The target is a peptidoglycan binding-like domain-containing protein from Streptomyces.

Target sequence: MLTGGTLVAALVLAGAPALATPQHSAAQPVRAVTHGSVDVCNFTKSRPTLKLGSSGSAVRQAQCYLNHSLTGRDLAVDGQFGPVTQQATLRFQQCAGIGVDGVVAAQTWSFLVFWGNSTAFVC

Starting antibody Fv, numbered sequentially along each chain: VH: EVQLQQSGPELEKPGASVKISCMASGYTFTISLTNWVKQSNGKSLEWIGNILHSGGITRYNQKFKDKATLTVDKSSSTAYMQLKSLTSEDSAVYYCAREEYSDSPIYGMDYWGQGTSVTVSS VL: DIVMTQSPATLSVTPGDRVSLSCRASQSIDSRLHWYQQKSHESPRLLIKYTSHSDIPSRFSGSGSGSDFTLSINSVEPEDVGVYYCQNAYGVEVTFGSGTKLEIK

Modelled complex:
Amino acid sequence: MLTGGTLVAALVLAGAPALATPQHSAAQPVRAVTHGSVDVCNFTKSRPTLKLGSSGSAVRQAQCYLNHSLTGRDLAVDGQFGPVTQQATLRFQQCAGIGVDGVVAAQTWSFLVFWGNSTAFVC
Amino acid sequence: EVQLQQSGPELEKPGASVKISCMASGYTFTISLTNWVKQSNGKSLEWIGNILHSGGITRYNQKFKDKATLTVDKSSSTAYMQLKSLTSEDSAVYYCAREEYSDSPIYGMDYWGQGTSVTVSS
Amino acid sequence: DIVMTQSPATLSVTPGDRVSLSCRASQSIDSRLHWYQQKSHESPRLLIKYTSHSDIPSRFSGSGSGSDFTLSINSVEPEDVGVYYCQNAYGVEVTFGSGTKLEIK
């Protein structure tokens, strides 16, 4: 009677050298890359055009950024783009030195994201 | 990634003026705000003011309104601070700190220059 | 102006300690407070925005509102040595606290 031995086959992954490709290494920033930035306003990442009469999460987002950008401003973050939100938008645009129309389109969105997350108020 | 290079150390006499530069290298995209900060005795931090590069809009700490003048050259992405009527109290390290809009609105990063030492001989 | 008072002025710790740094504003600033870290021979760098927002590892956390704010480090490492500043962001003009120096015993 043959007593069976247990043969444990180890799977050896032979690393074949990959085809040599030029490696492009950029110098690392002096500061190590940290985990991603935190936006102070987190209702939506959507960027629709907003104007008087607009409603929804994007209006909440804009209202949140306006509150973080303007001194003395405490909009209700209610998702209703009414006259008070429009006036805050006009003030923001004037202080930021951009087109003053009370409408949140691409340029105003970019400046709202910037100033909302800034260490300073625009005005 | 933005890197800020400030102009070198300044040794000046009382009553003189000095102009410190802060130049960005790397790609800057749309919106740039440069803050200026004074550090006295290696510890005390004071905000001097800031300048928005588009339009050249400035804000000043009232304490520095008559001491500092902030300007920007958009074509070279360089901000400047001029200090006038220097006294020994102006001896400090001066930092520029820039806030830049990035491709991703989630990635707000604060960038600082290496500092510029100003020494006013008494 | 809003005065920012930091305490203690110096904090000496052992690696692995949990520590808390205090910042008090002379009036309410809601949650409009930032924290900076400055290591020896380096520029300051933004550590935490708006009391508790951070793009750094979870070892650092911020809390508070109104006039009382705390920066916590849940396990101090040797590379955390430096000076920590709070910054008032309530308004157009900015003020800094006097700093807390963190040292290793």
């Amino acid at each position: 009677m043959l007593t069976g031995g247990t043969l444990v086959a180890a799977l050896v992954l032979a690393g074949a050298p990959a085809l040599a490709t030029p490696q492009h290494s950029a110098a690392q920033p002096v500061r190590a890359v940290t985990h991603g930035s935190v936006d102070v306003c987190n209702f939506t990442k959507s960027r629709p055009t907003l104007k008087l009469g607009s409603s929804g999460s994007a209006v909440r987002q804009a209202q949140c950024y306006l509150n973080h950008s303007l001194t003395g401003r405490d909009l209700a973050v209610d998702g209703q783009f009414g006259p008070v939100t429009q006036q805050a938008t006009l003030r923001f645009q004037q202080c930021a030195g951009i087109g003053v129309d009370g409408v949140v389109a691409a340029q105003t969105w970019s400046f709202l994201v910037f100033w909302g997350n800034s260490t300073a108020f625009v005005c | 990634e933005v890197q800020l290079q400030q102009s070198g150390p300044e040794l000046e006499k009382p009553g003189a003026s000095v102009k410190i530069s802060c130049m960005a290298s790397g790609y800057t995209f749309t919106i740039s705000l440069t803050n200026w900060v004074k550090q006295s005795n290696g510890k005390s931090l004071e905000w001097i003011g800031n300048i928005l590069h588009s339009g050249g809009i400035t804000r000043y700490n009232q304490k520095f309104k008559d001491k500092a003048t902030l300007t920007v050259d958009k074509s070279s992405s360089t901000a400047y601070m001029q200090l006038k009527s220097l006294t020994s109290e102006d001896s400090a390290v001066y930092y520029c700190a820039r806030e830049e809009y990035s491709d991703s609105p989630i990635y707000g990063m604060d960038y600082w220059g290496q500092g510029t030492s100003v020494t006013v001989s008494s | 102006d809003i005065v920012m008072t930091q305490s203690p002025a110096t904090l000496s710790v052992t690696p692995g300690d949990r520590v808390s740094l205090s910042c008090r504003a002379s009036q309410s600033i809601d949650s409009r407070l930032h924290w900076y870290q400055q290591k020896s021979h380096e520029s300051p760098r933004l550590l935490i925005k708006y009391t508790s927002h951070s793009d750094i590892p979870s070892r650092f956390s911020g809390s508070g509102s109104g006039s009382d704010f705390t920066l916590s480090i849940n396990s101090v490492e040797p590379e955390d040595v430096g000076v920590y500043y709070c910054q008032n962001a309530y308004g157009v003009e900015v003020t800094f606290g006097s700093g807390t120096k963190l040292e290793i015993k």

All structures and outcomes here are computed predictions, not experimental measurements.

## Trial 1

Is heavy-chain L33F predicted to engage the target more strongly than the baseline, the best design so far? No, far less strongly. Leucine packs against target F114 and W115, whereas the variant has no reliable pose. A rigid phenyl ring may be too bulky beside these two aromatics.

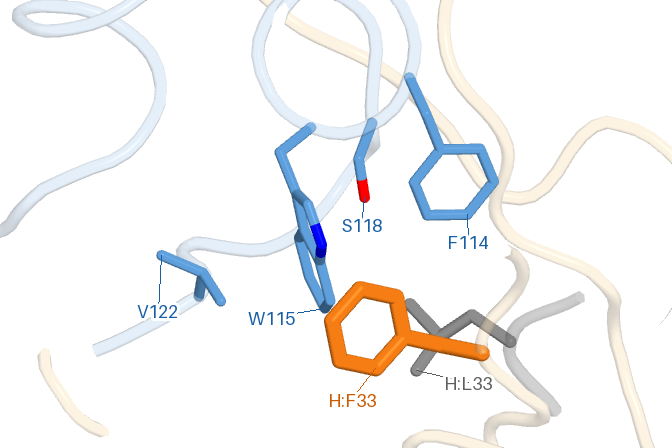
Heavy-chain L33F near target F114 and W115, with the old side chain gray, the new one orange and target residues blue. The close-ups each come from a single predicted structure, whose polar contacts are dashed; the text counts only contacts that most of the models share.

## Trial 2

Does heavy-chain I31V strengthen or weaken the modelled complex? It weakens it greatly. Isoleucine rests on target S110, F111 and F114 in a helix; with valine, no convincing arrangement emerges. Only one carbon is lost, which suggests a close hydrophobic fit.

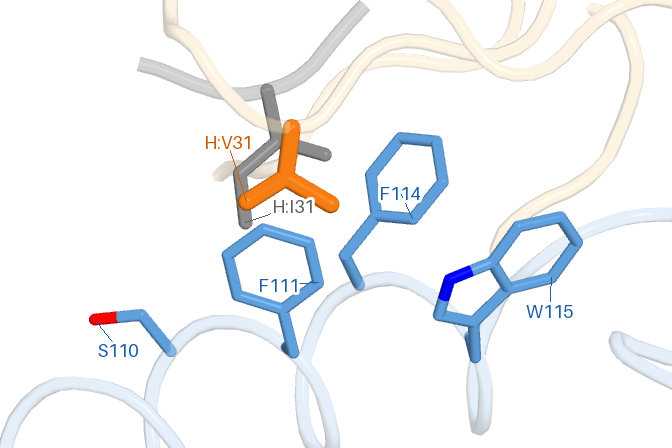
Heavy-chain I31V beside target S110, F111, F114 and W115.

## Trial 3

How does a variant with heavy-chain N35T and I57L fare in prediction? Far worse than the baseline. N35 has no stable target contact, and I57 only grazes target C95, A96 and G97. The variant's placement is uncertain, and these sparse contacts do not reveal which replacement is responsible.

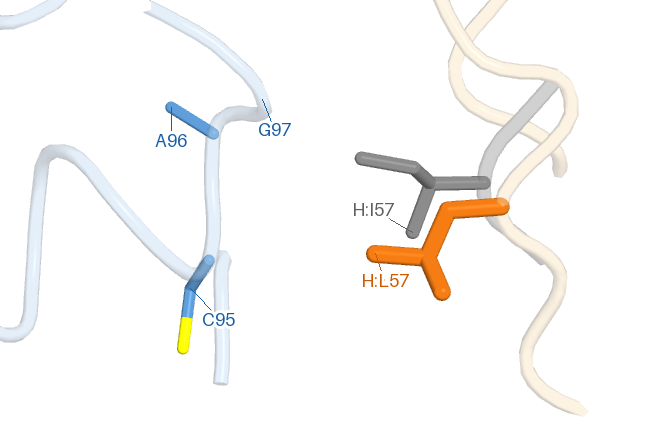
Heavy-chain I57L beside target C95, A96 and G97.

## Trial 4

Does heavy-chain N35K undermine the baseline's predicted binding? Yes, severely, leaving no dependable pose. No lost contact explains this, since N35 makes no lasting one. Asparagine may instead support the antibody's own loops, a role that a long, charged lysine could disturb.

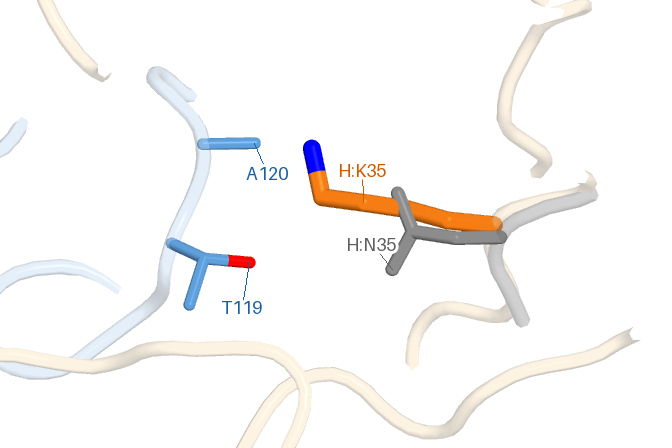
Heavy-chain N35K near target T119 and A120.

## Trial 5

Is a variant with heavy-chain I31V and I106T and light-chain S54G worth synthesizing for tighter binding? No, it is predicted to bind far worse and cannot be placed reliably. In the baseline, heavy-chain I106 hydrogen-bonds through its backbone to target S37, while light-chain S54 has no regular contact. I31V was already damaging alone, so little is learned about the other two.

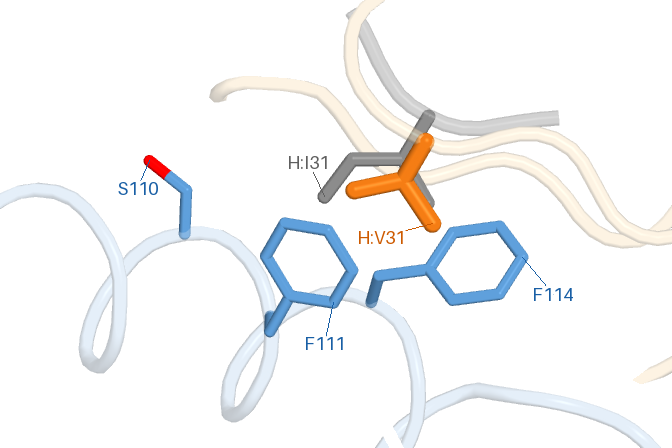
Heavy-chain I31V beside target S110, F111 and F114.

## Trial 6

Are heavy-chain Y101M and Y107F with light-chain Y50S likely to make the binder stickier? No, it is expected to be much less sticky, with no clear pose. Y101 lies against target S110, V113 and F114, Y107 brushes target G36 and S37, and Y50 meets target V40 and H68. Losing two packing rings is a plausible cause, though neither loss is isolated.

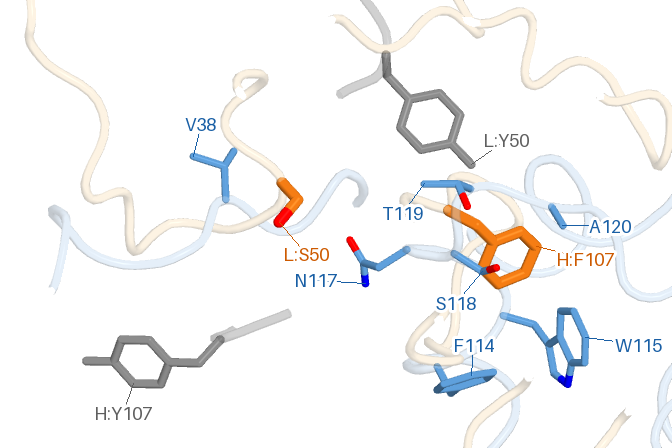
Heavy-chain Y107F and light-chain Y50S with target V38, F114, W115 and N117 to A120.

## Trial 7

Will heavy-chain I31Q let the binder engage more strongly? No, predicted engagement is far weaker, and the pose is unresolved. A polar amide replaces the hydrocarbon that meets target S110, F111 and F114. Together with the valine result, this suggests that both shape and hydrophobicity matter here.

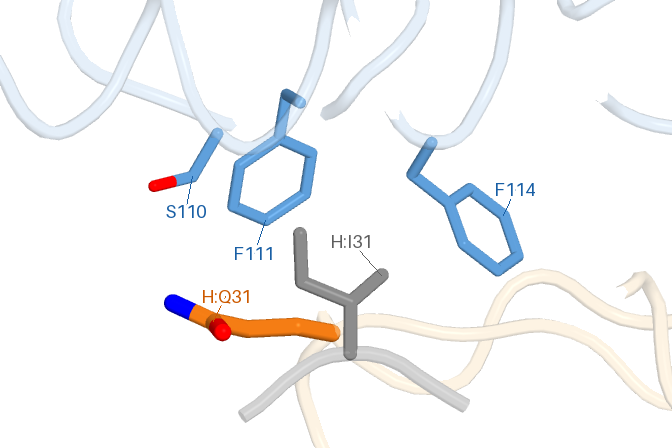
Heavy-chain I31Q beside target S110, F111 and F114.

## Trial 8

Do light-chain Y50F and D55G strengthen or weaken the modelled complex? They strengthen it, and both enter the baseline. In a shifted pose, F50 keeps tyrosine's packing on target V40 but not on H68. D55 skimmed target R31 and H35 to S37, while G55 skims only T34.

Light-chain R32 trades a hydrogen bond to the target N67 backbone for bonds to target H68, both side chain and backbone, and to the S118 backbone. This repositioning may explain the gain, but neither replacement can claim it alone.

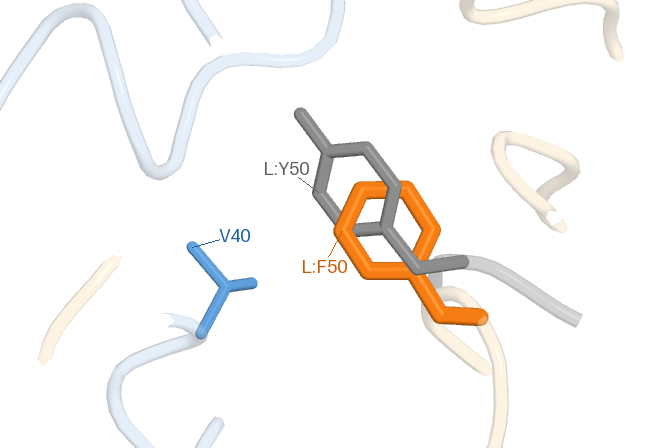
Light-chain Y50F beside target V40.

## Trial 9

How does heavy-chain I57T compare with the baseline? It fares worse in prediction. Isoleucine now packs on target A96, but threonine only brushes target C95 as the pose moves. The smaller, more polar side chain probably covers this nonpolar spot less well.

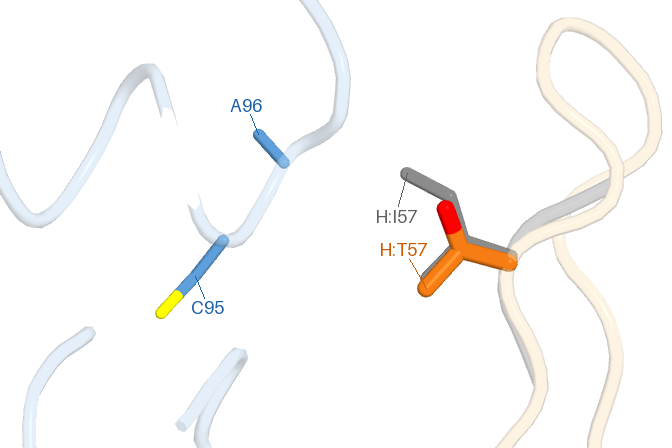
Heavy-chain I57T beside target C95 and A96.

## Trial 10

Does heavy-chain L52I with light-chain R32G and G91L undermine predicted binding? Yes, heavily, and no credible pose remains. In the baseline, L52 packs on target W115, R32 bonds to target H68 and S118 and lies against F121, and G91 forms a backbone hydrogen bond with target F121. Removing arginine's side chain or crowding the glycine site could each be costly, as could reshaping the leucine.

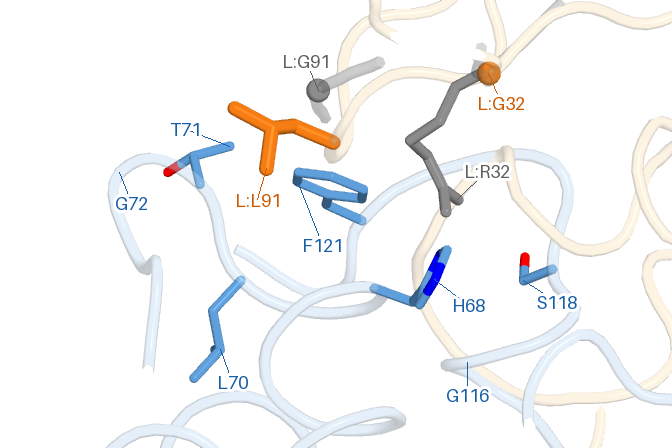
Light-chain R32G and G91L near target H68, S118 and F121.

## Trial 11

Is heavy-chain I106M worth making for tighter binding? No, predicted binding is far worse, with no trustworthy placement. I106 has no persistent contact in the current baseline, so contacts do not explain the drop. Flexible methionine may hold the heavy-chain CDR3 loop less firmly than branched isoleucine.

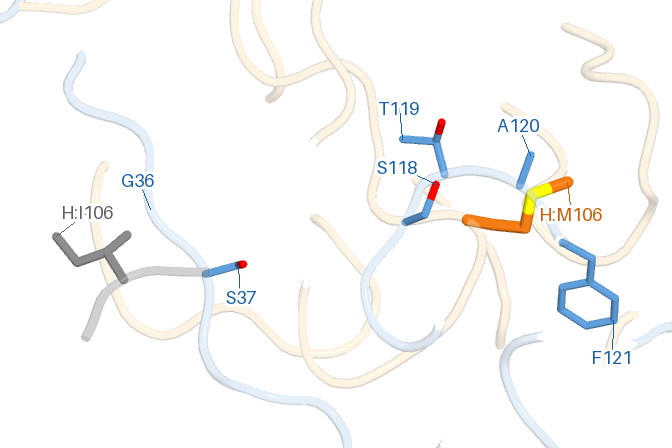
Heavy-chain I106M near target G36, S37 and S118 to F121.

## Trial 12

Is heavy-chain I106P likely to make the binder stickier? Yes, it is predicted to be stickier and is carried forward. Where isoleucine had no consistent contact, proline packs on target V38.

The pose shifts: heavy-chain Y107 gains a backbone hydrogen bond with target N117, heavy-chain I57 packs on target G97, and light-chain F50 reaches target S118. Light-chain R32 loses its bond to the target H68 side chain. Proline restricts the backbone and may hold the loop in a useful shape, which would also fit the methionine result.

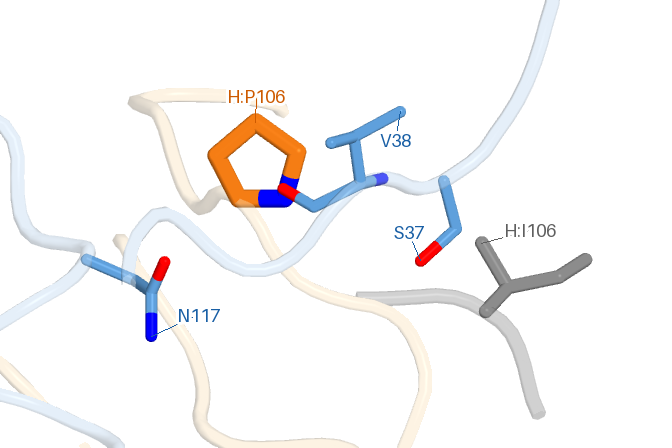
Heavy-chain I106P beside target S37, V38 and N117.

## Trial 13

Will light-chain F50A and S52V let the binder engage more strongly? No, less strongly in the model. F50 packs on target N117 and S118, whereas alanine holds no contact as the pose changes. S52 only grazed target T34, and valine now packs on target V38. That addition apparently fails to offset the missing ring, although the two effects are not separated.

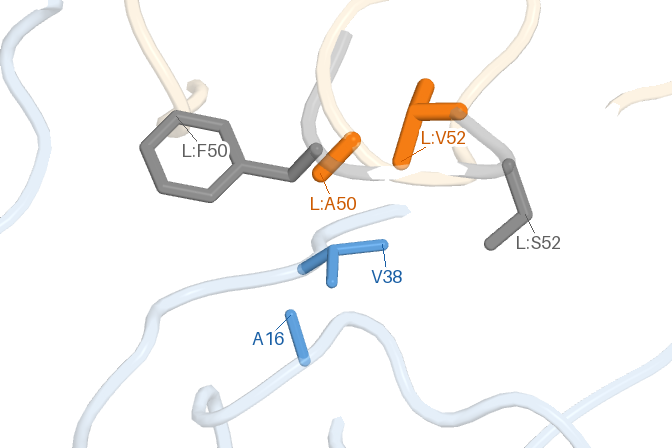
Light-chain F50A and S52V with target A16 and V38.

## Trial 14

Do heavy-chain I31Y and light-chain Y90W strengthen or weaken the predicted complex? They weaken it sharply, leaving the pose in doubt. Both enlarge a packing residue: I31 meets target S110, F111 and F114, and Y90 meets target F121. Crowding at either site is possible.

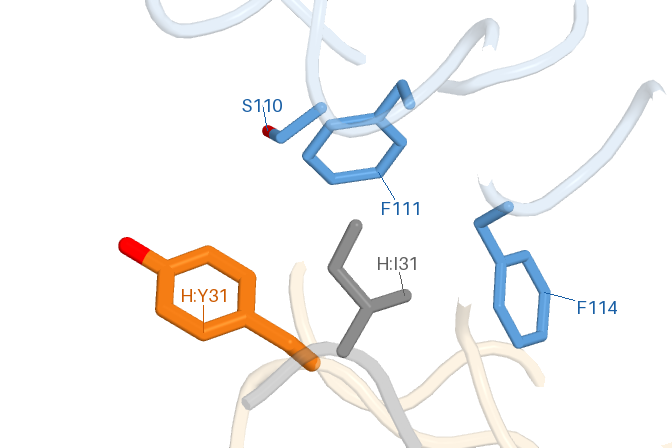
Heavy-chain I31Y beside target S110, F111 and F114.

## Trial 15

How does heavy-chain R59K with light-chain A89L and G91A fare? Far worse in prediction, without a settled pose. R59 hydrogen-bonds to the backbones of target C95 and V122 and packs on W115 and V122. Lysine keeps the charge but lacks arginine's broad bonding group. The other replacements add bulk where A89 touches target T119 and G91 pairs with the target F121 backbone. Any of the three could contribute.

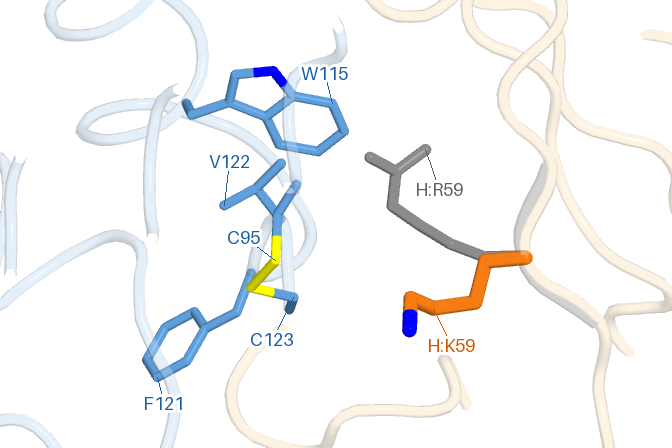
Heavy-chain R59K near target C95, W115 and F121 to C123.

## Trial 16

Do heavy-chain L33D and Y107V with light-chain G55S undermine the baseline? Yes, predicted binding falls steeply and no firm pose is found. Aspartate puts a charge where L33 meets target F114 and W115. Valine removes the Y107 ring, which now lies against target V113, F114 and N117. G55 has no stable contact, so the heavy-chain pair is the likelier, though unproven, cause.

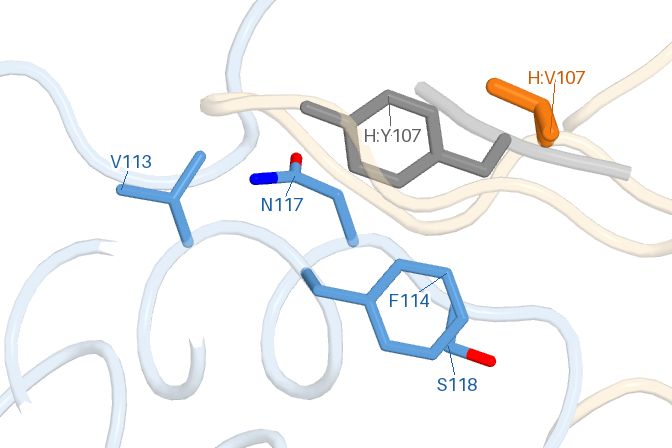
Heavy-chain Y107V beside target V113, F114, N117 and S118.

## Trial 17

Is heavy-chain S54D with light-chain S52N and G55D worth synthesizing? Yes, likely so: it is predicted to bind better, and all three replacements are kept. Light-chain S52 only brushed target T34, whereas N52 hydrogen-bonds to the target A32 backbone and pairs backbone to backbone with T34. Neighboring light-chain H53 gains packing and hydrogen bonds with target T34.

Heavy-chain S54 grazed target F111, but neither D54 nor the restored light-chain D55 makes a lasting contact, and G55 had none. The new bonds point toward S52N, though it is not tested alone.

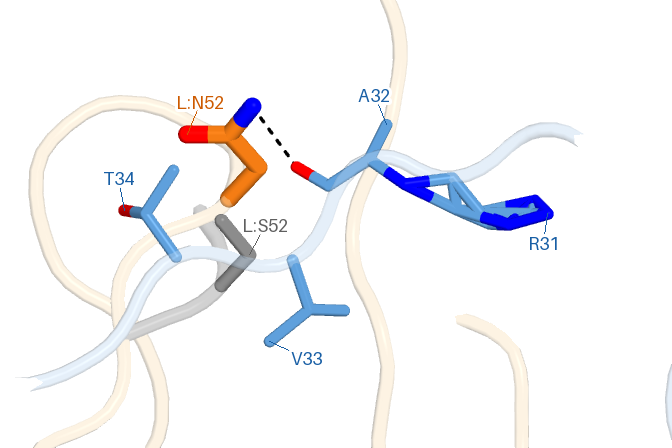
Light-chain S52N beside target R31, A32, V33 and T34.

## What the target wants

The best design overall comes from trial 17 and is predicted to bind far better than the start, with a confidently modelled interface. Its net replacements are heavy-chain S54D and I106P and light-chain Y50F and S52N.

Final sequence: VH: EVQLQQSGPELEKPGASVKISCMASGYTFTISLTNWVKQSNGKSLEWIGNILHDGGITRYNQKFKDKATLTVDKSSSTAYMQLKSLTSEDSAVYYCAREEYSDSPPYGMDYWGQGTSVTVSS VL: DIVMTQSPATLSVTPGDRVSLSCRASQSIDSRLHWYQQKSHESPRLLIKFTNHSDIPSRFSGSGSGSDFTLSINSVEPEDVGVYYCQNAYGVEVTFGSGTKLEIK

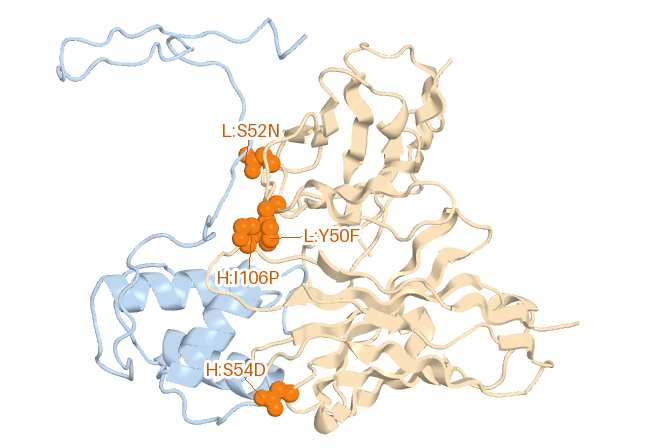
The final complex, with the target pale blue, the binder pale orange and side chains that differ from the start as orange spheres.

Against the target helix from S110 to N117, the predictions favor closely fitted aliphatic side chains at heavy-chain I31, L33 and L52, with aromatic rings at Y101 and Y107. Heavy-chain I57 supplies nonpolar packing nearby.

Along target S118 to C123, they favor retaining the hydrogen bonds of heavy-chain R59 and E99 and light-chain R32 and H34. Small residues at light-chain 89 and 91 also appear suitable, though they were changed only in combinations. Around target A32 to V40, the favored design has proline at heavy-chain 106, a ring at light-chain 50, and polar light-chain N52, H53 and S54 bonding along the loop.

The clearest things to avoid, according to the single-replacement predictions, are all in the heavy chain: a smaller or polar residue at 31, phenylalanine at 33, lysine at 35, threonine at 57 and methionine at 106.